# Fitting an antibody to a DNA starvation/stationary phase protection protein

How can a binder grip a surface where positive and negative charges lie beside hydrophobic side chains? Burying a charge costs it its water, so each needs a partner, while nonpolar groups need a close fit. An antibody Fv faces this problem on the helices and loops of a DNA starvation/stationary phase protection protein from Eubacteriales. All structures here are computed, and every binding outcome is a prediction from a modeled interface, not a measurement.

Target sequence: MNLINKLNIFLADQQIFYVKLHNLHWYLAGSSFFTLHAKFEELYNQTATVADDVAERILALGGKPIGSVKKALEVSGVRELDDTKIAGQEAVNVLLADVKAFNEASKEIRGLAGEAGDGVTEDQFNGYVGAYEKLIWMLEAYLEK

Starting antibody: VH: QVQLVQSGAELKKPGSSVKVSCKASGYTFTDYDMNWVKQAPGQGLEWIGRIDPENGETHYNQDFKDKATLTVDKSTNTAYMELSSLRSEDTAVYYCARRGPPGEYDWGQGTLVTVSS VL: DIQMTQSPSTLSASVGDRVTITCKASENGDVVVSWYQQKPGKAPKLLIYGDDILATGVPSRFSGSGSGTDFTLTISSLQPDDFATYYCGQRDDNTWTFGQGTKVEVK

Computed backbone of the complex, before any changes:
């Protein structure tokens, strides 16, 4: 059982994803600019809230949340982007891959929390699963599936 | 399943060169840097350098800057390390190693390079 | 560049013992440590990354701790499979630095 470790990996993912969403926000080009530019900003604000909520849950469980950029980079599976222009279709494909990974991690954490009798963490991550599944549907709709 | 398969053992004379290969499979080759590590007999691990397979950019340990040359062939998913002006102290096992997703470091099986007269 | 110094160089232990290996960084900085296990004739295997996170499939008897310049690998109850050489490592400015290794052998 390694719930704290999985929470910290998820936290690190959110910290790196926050920076990645800023990259997408800044380097986006093309016909979807106004809608996606606004959406990426909405998403990085939400990501900041998720990171804080997860870090504080780790603290409440007696753990030590990751709070340095170097350690977050060593722990996170989120891949950074180059500082180069990106078209809307490609940007959404990149985003979709990360959100799918976060959804799977959220389901795993939800399961581990349930096994540990941690209903608070379980409820928190159940909420994230719902939010990620909704976002996945919206991103797939953008890609004309 | 990620695999790094290295070329076979080499017996070389002083002053010659050797090129060790590391063929990658089971992941997207250009997504992750390839590292090379030296382990002399009975000794610890010593990092040689790394290469970004997407653009060929290299970073070397200063001790190996004039010894090792790292390259990649994206069409065959293969990384190469060439050692020049071989000397007896270059006798070692050489590993390729990839940092993957968190908690995943993949190492080749090692290639023994023996330098003797 | 940051150097990593392990101690002890060799450690004799019995099955069931608590084993502690230390790794000290030469400078206080943003040091994040990984720990590796290597058996004779084999490539190193990752045990711990991010100072204290277990790699996938690593038994829970392994743990990492520490911060700043001082880092520790602990094996809470040594098993027969744990007799091996252990290395700490860290990455800094695109470099990868290893400690000199600690051999854990049968007492």
């Amino acid at each position: 059982m390694n719930l704290i470790n999985k929470l910290n990996i998820f936290l690190a993912d959110q910290q790196i994803f926050y920076v990645k969403l800023h990259n997408l926000h800044w380097y986006l080009a093309g016909s979807s600019f106004f809608t996606l530019h606004a959406k990426f900003e909405e998403l990085y604000n939400q990501t900041a809230t998720v990171a804080d909520d997860v870090a504080e849950r780790i603290l409440a469980l007696g753990g030590k949340p990751i709070g340095s950029v170097k350690k977050a980079l060593e722990v996170s599976g989120v891949r950074e982007l180059d500082d180069t222009k990106i078209a809307g279709q490609e940007a959404v494909n990149v985003l979709l891959a990360d959100v799918k990974a976060f959804n799977e991690a959220s389901k795993e954490i939800r399961g581990l929390a349930g096994e540990a009798g941690d209903g608070v963490t379980e409820d928190q991550f159940n909420g994230y699963v719902g939010a990620y599944e909704k976002l996945i549907w919206m991103l797939e709709a953008y890609l004309e599936k | 399943q990620v695999q790094l398969v290295q070329s076979g053992a080499e017996l070389k004379k002083p002053g010659s060169s050797v090129k060790v290969s590391c063929k990658a499979s089971g992941y997207t080759f250009t997504d992750y840097d390839m590292n090379w590590v030296k382990q002399a007999p009975g000794q610890g691990l010593e990092w040689i350098g790394r290469i970004d397979p997407e653009n060929g950019e290299t970073h070397y340990n200063q001790d190996f800057k004039d010894k090792a040359t790292l390259t990649v062939d994206k069409s065959t998913n293969t990384a190469y390390m060439e050692l020049s002006s071989l000397r007896s102290e270059d006798t070692a096992v050489y590993y390729c190693a990839r940092r993957g997703p968190p908690g995943e470091y993949d190492w080749g099986q090692g290639t023994l390079v023996t330098v003797s007269s | 560049d940051i150097q990593m110094t392990q101690s002890p160089s060799t450690l004799s232990a019995s099955v069931g013992d608590r084993v502690t290996i230390t790794c000290k960084a030469s400078e206080n900085g943003d040091v994040v440590v990984s720990w590796y296990q290597q058996k004779p004739g084999k490539a190193p295997k990752l045990l711990i990354y991010g100072d204290d996170i277990l790699a996938t499939g690593v038994p829970s008897r392994f743990s990492g701790s520490g911060s700043g310049t001082d880092f520790t690998l602990t094996i809470s109850s040594l098993q027969p499979d744990d007799f091996a050489t252990y290395y700490c490592g860290q990455r800094d400015d695109n470099t990868w630095t290893f400690g000199q290794g600690t051999k854990v052998e049968v007492k």

Numbering is sequential along each chain. Each variant is compared with the parent sequence, the best design so far.

## Heavy-chain Tyr32Asp/Glu54Lys

Tyr32 in CDR-H1 grazes target Arg79, and Glu54 in CDR-H2 has no steady contact. Is binding predicted to get worse or better with this variant?

Result: Better, most likely. Asp32 forms a salt bridge with Arg79, and Lys54 just reaches target Asp82. Both now face opposite charges, which plausibly helps, though their contributions cannot be separated. This variant becomes the parent sequence.

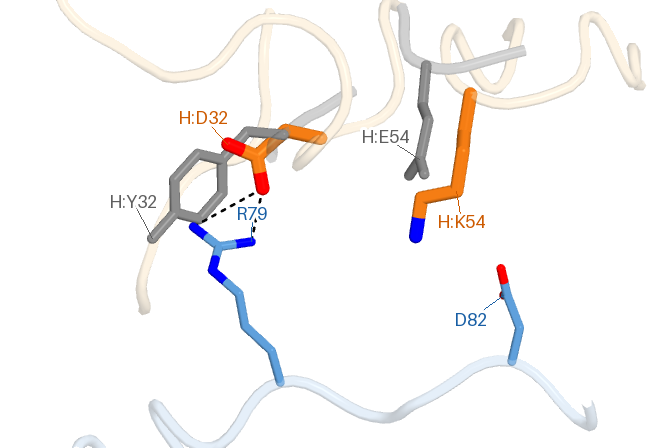
Heavy-chain Tyr32Asp/Glu54Lys with target Arg79 and Asp82, showing old side chains in gray, new ones in orange and target residues in blue. Only one of the repeated predictions is pictured each time, with dashes for its possible hydrogen bonds; the text goes by what most predictions agree on, which may be fewer bonds.

## Heavy-chain Pro101Leu

Pro101 in CDR-H3 brushes target Arg79. Does leucine weaken the interaction?

Result: No, the predicted interaction is essentially unaffected. Leu101 rests against target Gly77, but heavy-chain Asp31 loses its backbone hydrogen bond to Arg79, so the changes may cancel. The parent sequence stays.

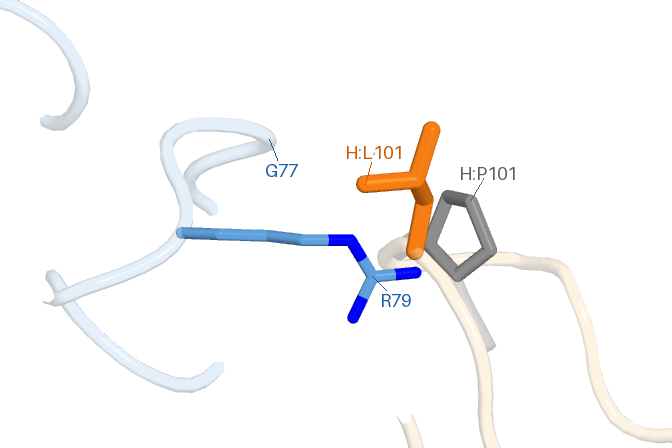
Heavy-chain Pro101Leu with target Gly77 and Arg79.

## Light-chain Val31Thr/Arg91Leu

Val31 in CDR-L1 grazes target Lys70. Arg91 in CDR-L3 hydrogen-bonds to Lys70 through its backbone and forms a salt bridge with target Glu74. How would binding shift with both replaced?

Result: It would likely weaken sharply. The model finds no reliable bound arrangement. Removing a charge partner for Glu74 is a plausible cause, but neither substitution is tested alone. Both are dropped.

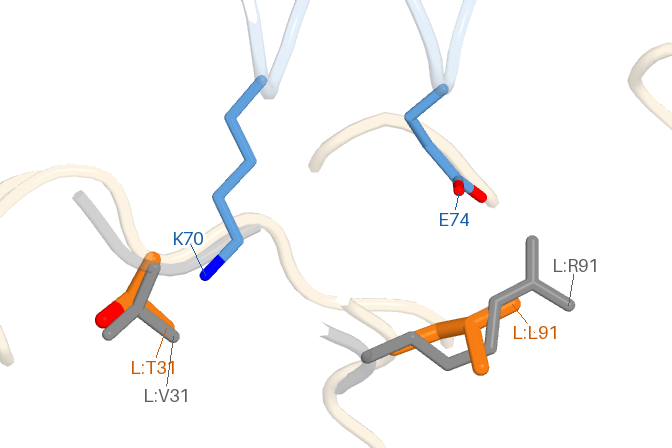
Light-chain Val31Thr/Arg91Leu with target Lys70 and Glu74.

## Heavy-chain Pro101Arg and light-chain Asp30Asn

Pro101 lightly touches target Arg79, while the backbone of Asp30 in CDR-L1 hydrogen-bonds to target Lys70. What does this pair do to the strength of the complex?

Result: Nothing notable, by prediction. Arg101 only skims target Gly77 and Arg79. Asn30 keeps the hydrogen bond, as a backbone contact needs no side-chain charge. The parent sequence stays.

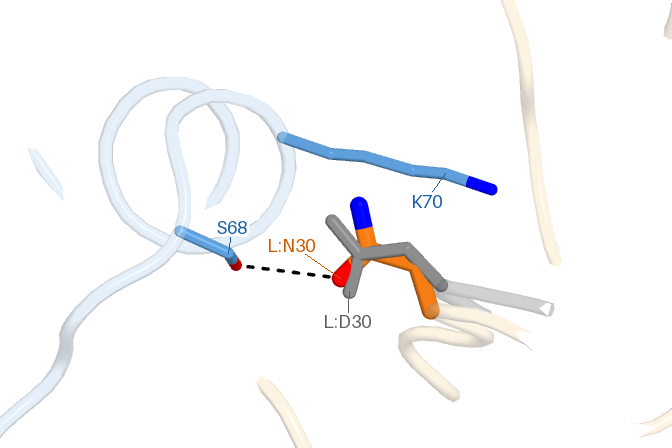
Light-chain Asp30Asn with target Ser68 and Lys70.

## Heavy-chain Arg99Asn

Arg99 in CDR-H3 lies against target Glu74, forms a salt bridge with it and hydrogen-bonds to the backbone of target Leu73. Would asparagine be a gain or a loss?

Result: A predicted loss. Asn99 holds no steady contact, probably because it lacks both the reach and the charge of arginine. Arg99 stays.

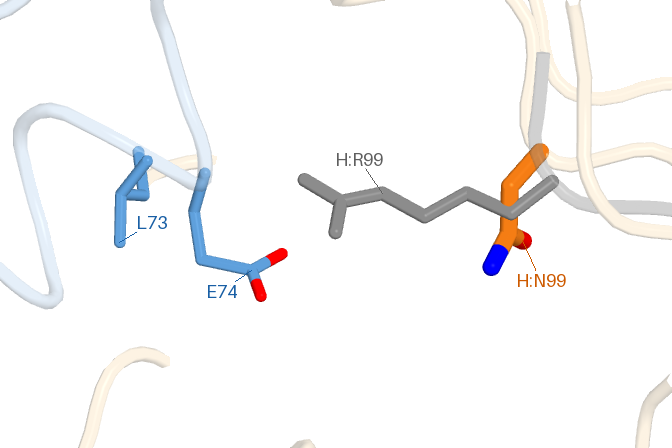
Heavy-chain Arg99Asn with target Leu73 and Glu74.

## Heavy-chain Asp31Met

Asp31 in CDR-H1 packs against target Arg79 and hydrogen-bonds to it through the backbone. Does binding get worse or better with methionine?

Result: Most likely neither, the model suggests. Met31 preserves both contacts. The charge seems dispensable here, perhaps because neighboring Asp32 already pairs with Arg79. The substitution is not kept.

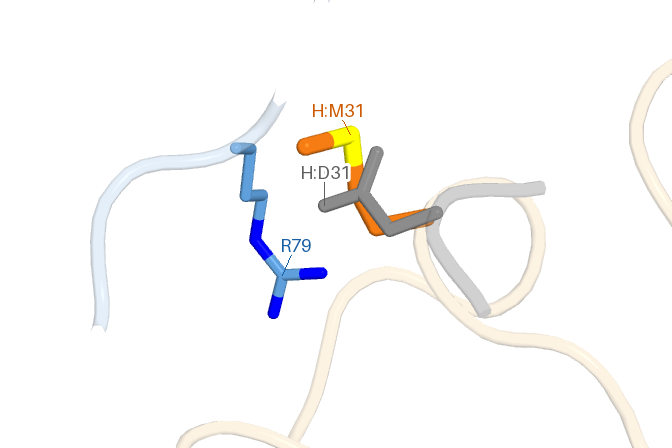
Heavy-chain Asp31Met with target Arg79.

## Light-chain Gly50Val/Gln90Trp

Gly50 in CDR-L2 sits at the edge of contact with target Lys71 and Val75, and Gln90 in CDR-L3 hydrogen-bonds to target Lys70. Do these substitutions weaken the interaction?

Result: Yes, the predicted weakening is large, and no dependable complex emerges. Both add bulk and one replaces a hydrogen-bonding amide, so either could be responsible. Neither is kept.

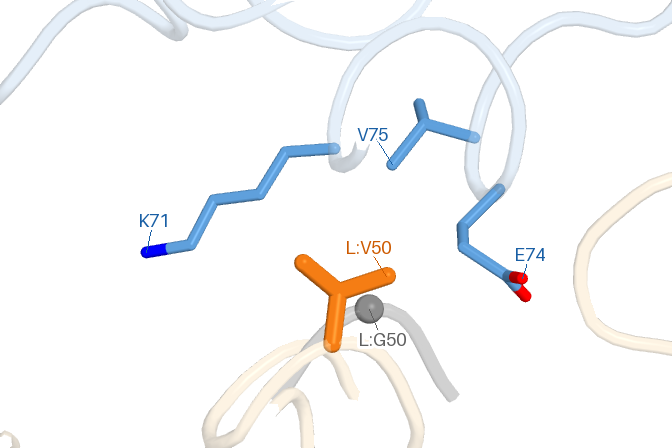
Light-chain Gly50Val with target Lys71, Glu74 and Val75.

## Heavy-chain Pro101Ser and light-chain Gly50Leu

Pro101 grazes target Arg79, and Gly50 grazes target Lys71 and Val75. How would binding shift with serine and leucine in their places?

Result: It is expected to weaken greatly, with the antibody's placement left uncertain. Position 101 tolerates leucine and arginine, so suspicion falls on position 50, where a side chain may not fit. The parent sequence stays.

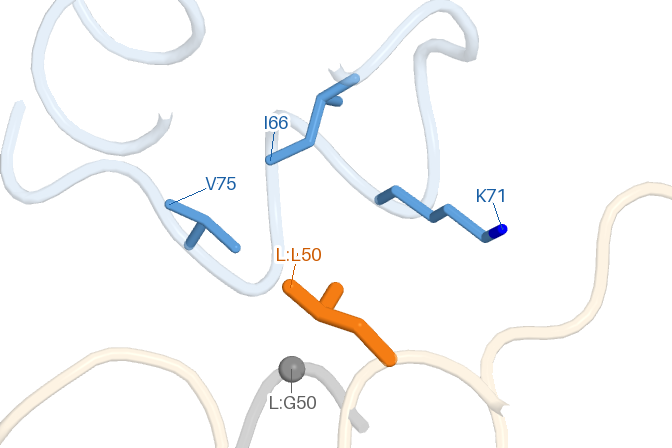
Light-chain Gly50Leu with target Ile66, Lys71 and Val75.

## Light-chain Ile53Phe

Ile53 in CDR-L2 packs against target Ile9 and Val75. What does phenylalanine do to the strength of the complex?

Result: It is predicted to strengthen it. Phe53 keeps both contacts and adds target Asn5, Asn8 and Ile66, while light-chain Asp52 gains a salt bridge to target Lys71. The broad ring appears to cover this partly hydrophobic patch more fully. This variant becomes the parent sequence.

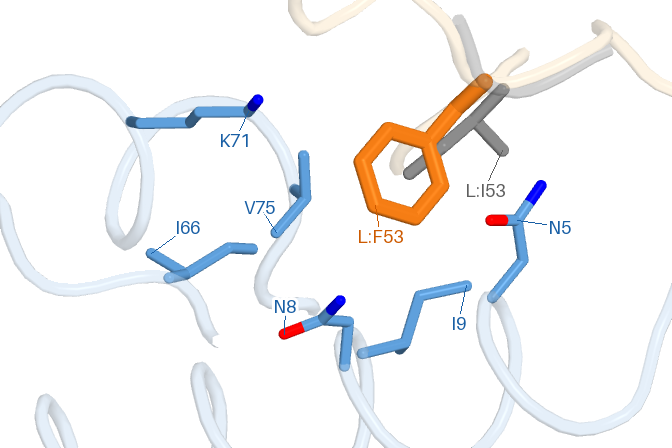
Light-chain Ile53Phe with target Asn5, Asn8, Ile9, Ile66, Lys71 and Val75.

## Light-chain Val31Glu/Tyr49Val

Val31 brushes target Lys70, and framework Tyr49 rests on target Val75. Would this variant be a gain or a loss?

Result: A large predicted loss, with no convincing binding geometry. Valine may leave a gap beside Val75, or glutamate may disturb the already acidic CDR-L1, but no contacts are available to decide. Both substitutions are dropped.

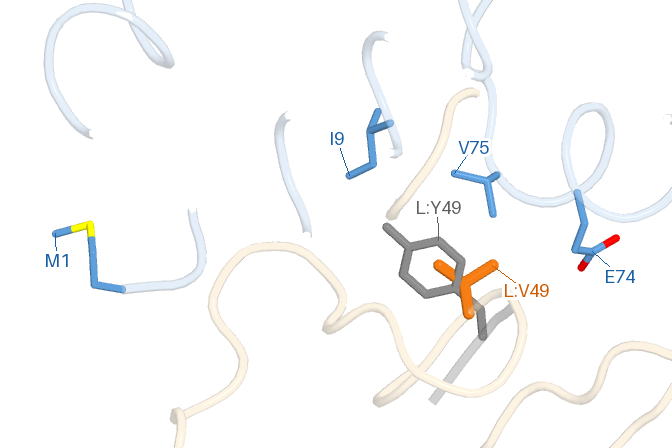
Light-chain Tyr49Val with target Met1, Ile9, Glu74 and Val75.

## Light-chain Phe53Leu

Phe53 spans target Asn5, Asn8, Ile9, Ile66 and Val75. Is binding predicted to get worse or better with leucine?

Result: Worse, most likely. Leu53 reaches only Asn5 and Val75. With isoleucine also falling short, the patch seems to reward the ring's size and shape beyond hydrophobicity alone. Phe53 stays.

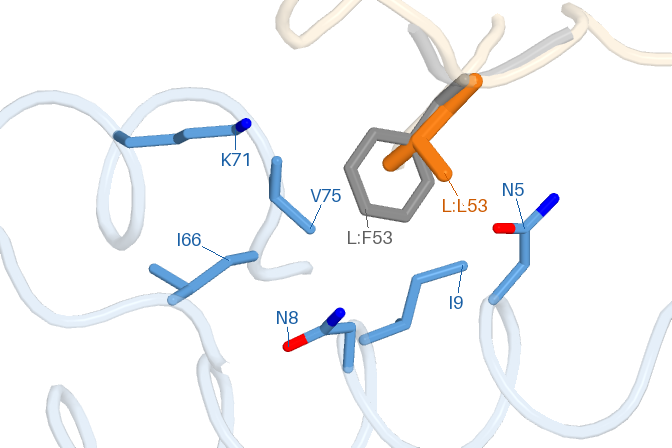
Light-chain Phe53Leu with target Asn5, Asn8, Ile9, Ile66, Lys71 and Val75.

## Heavy-chain Asp32Glu and light-chain Asp51Gln

Asp32 forms a salt bridge with target Arg79, and Asp51 in CDR-L2 forms one with target Lys71. Does this pair weaken the interaction?

Result: Yes, in the model it does. Both new residues barely reach their partners. Heavy-chain Asp31 picks up a salt bridge to Arg79, but heavy-chain Arg99 loses its own to target Glu74. Glu32 keeps the charge yet misses the bridge, suggesting that length matters too, though the blame may be shared. Both aspartates stay.

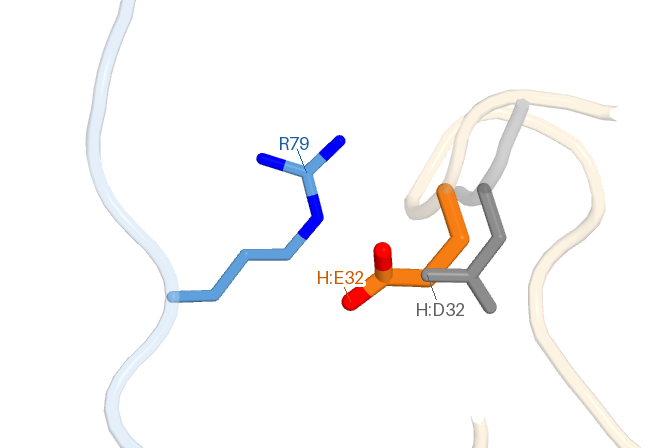
Heavy-chain Asp32Glu with target Arg79.

## Light-chain Val32Gln/Asp51Tyr

Val32 in CDR-L1 nestles against target Lys70, Lys71 and Glu74, while Asp51 pairs with Lys71. How would binding shift with this variant?

Result: It would likely weaken. Gln32 touches the same residues, and Tyr51 packs against Lys71 and hydrogen-bonds to it. A neutral contact may be a poor substitute for the salt bridge, although Gln32 could also contribute. The parent sequence stays.

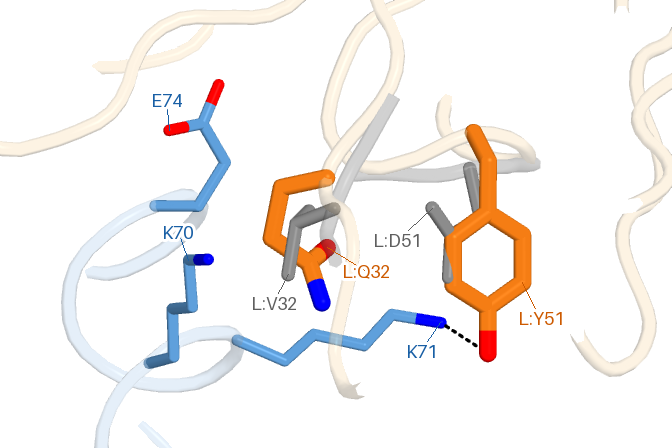
Light-chain Val32Gln/Asp51Tyr with target Lys70, Lys71 and Glu74.

## Light-chain Gly50Arg/Arg91Met

Gly50 skims target Lys71 and Val75. Arg91 has its salt bridge to target Glu74 and its backbone hydrogen bond to target Lys70. What do these substitutions do to the strength of the complex?

Result: They are predicted to weaken it severely, leaving no trustworthy bound structure. Crowding at position 50 and lost charge at position 91 both fit earlier variants, but neither is isolated. The pair is dropped.

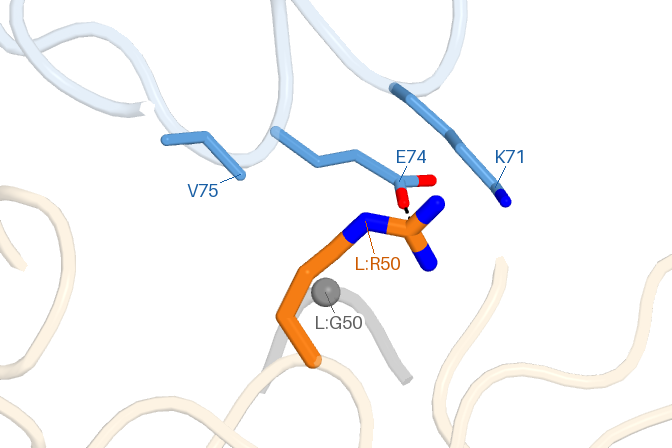
Light-chain Gly50Arg with target Lys71, Glu74 and Val75.

## Heavy-chain Tyr105Ser and light-chain Tyr49Trp

Tyr105 in CDR-H3 grazes target Glu74, and Tyr49 packs against target Val75. Would this pair be a gain or a loss?

Result: A large predicted loss. Ser105 has no steady contact. Trp49 adds target Ile9, but light-chain Phe53 loses target Ile66 and light-chain Asp52 loses its bridge to target Lys71. The larger ring may displace its neighbors, or Tyr105 may support its own loop. Both tyrosines stay.

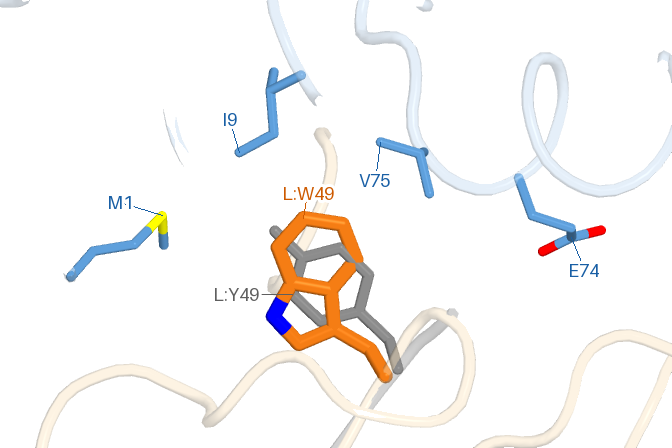
Light-chain Tyr49Trp with target Met1, Ile9, Glu74 and Val75.

## Heavy-chain Pro101Leu/Pro102Gly

In the current parent sequence, Pro101 has no steady contact, and Pro102 lies against target Val75, Ser76 and Gly77. Is binding predicted to get worse or better with this variant?

Result: Better, most likely. Leu101 packs against Gly77 and target Arg79, Gly102 makes a backbone-to-backbone hydrogen bond with Ser76, and heavy-chain Asp31 gains a salt bridge to Arg79. Unlike proline, glycine has a backbone NH and bends freely, which may let the loops meet closely. Pro101Leu alone was neutral in an earlier parent, pointing to Gly102 or the combination. This variant becomes the parent sequence.

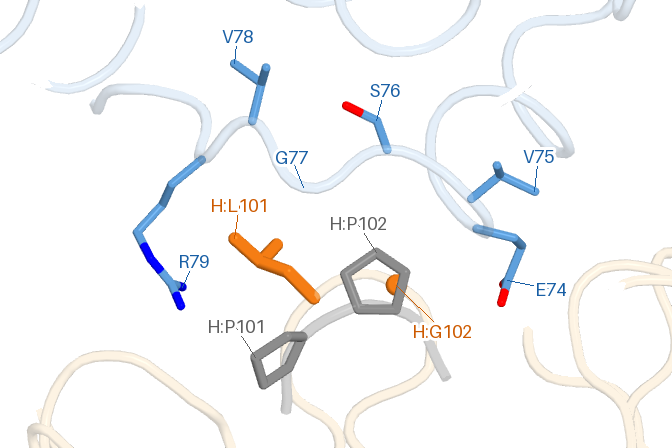
Heavy-chain Pro101Leu/Pro102Gly with target residues Glu74 through Arg79.

## Heavy-chain Tyr105Phe and light-chain Asp51Tyr

Tyr105 brushes target Glu74, and Asp51 forms its salt bridge with target Lys71. Does this pair weaken the interaction?

Result: Yes, the predicted drop is large. Phe105 holds no steady contact, and Tyr51 merely packs against Lys71. Light-chain Val32 also loses Lys71, and light-chain Arg91 loses its hydrogen bond to target Lys70. The missing salt bridge probably matters, and the missing hydroxyl at position 105 may too. Neither substitution is kept.

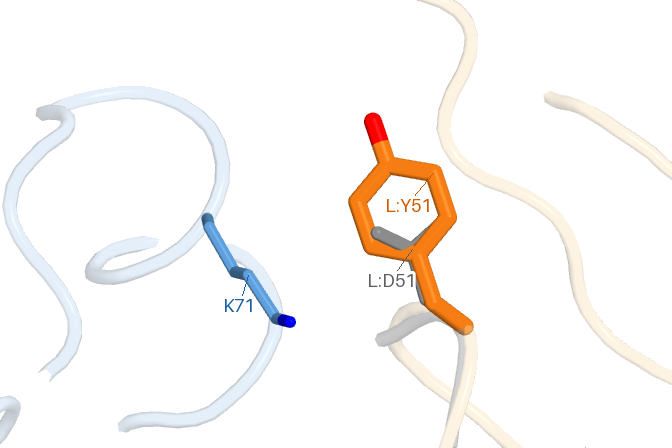
Light-chain Asp51Tyr with target Lys71.

## The resulting design

The best design carries heavy-chain Tyr32Asp/Glu54Lys/Pro101Leu/Pro102Gly and light-chain Ile53Phe. It is predicted to bind far better than the starting antibody, with a confidently modeled interface in which heavy-chain Lys54 now forms a salt bridge with target Asp82.

Final antibody: VH: QVQLVQSGAELKKPGSSVKVSCKASGYTFTDDDMNWVKQAPGQGLEWIGRIDPKNGETHYNQDFKDKATLTVDKSTNTAYMELSSLRSEDTAVYYCARRGLGGEYDWGQGTLVTVSS VL: DIQMTQSPSTLSASVGDRVTITCKASENGDVVVSWYQQKPGKAPKLLIYGDDFLATGVPSRFSGSGSGTDFTLTISSLQPDDFATYYCGQRDDNTWTFGQGTKVEVK

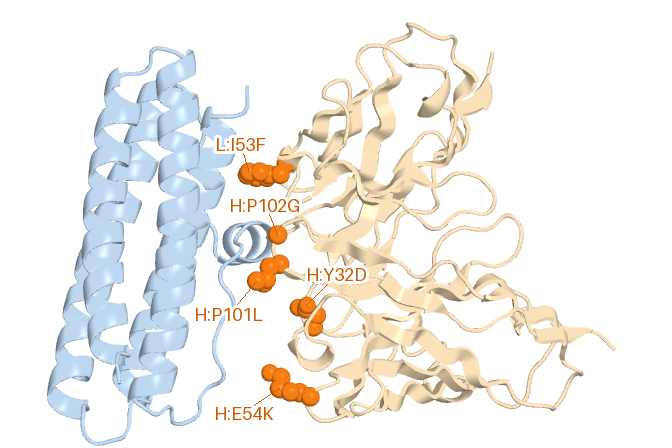
The whole final complex, with the target in pale blue, the binder in pale orange and side chains that differ from the start as orange spheres.

## What this target wants

The predictions favor matched charges with the right reach: heavy-chain Asp32 for target Arg79, heavy-chain Arg99 for target Glu74, light-chain Asp51 for target Lys71, and possibly heavy-chain Lys54 for target Asp82. They also favor an aromatic ring at light-chain position 53, over target Ile9, Ile66 and Val75, and heavy-chain Leu101 with Gly102 along the target's Ser76 to Arg79 loop. Heavy-chain position 31 and light-chain position 30 appear more forgiving, probably because their hydrogen bonds use the backbone.

The predictions disfavor a short, neutral residue at heavy-chain position 99 and smaller aliphatic residues in place of light-chain Phe53. On evidence from paired substitutions only, they also argue against adding a side chain at light-chain Gly50, neutralizing light-chain Asp51 or Arg91, and replacing light-chain Val31, light-chain Tyr49 or heavy-chain Tyr105.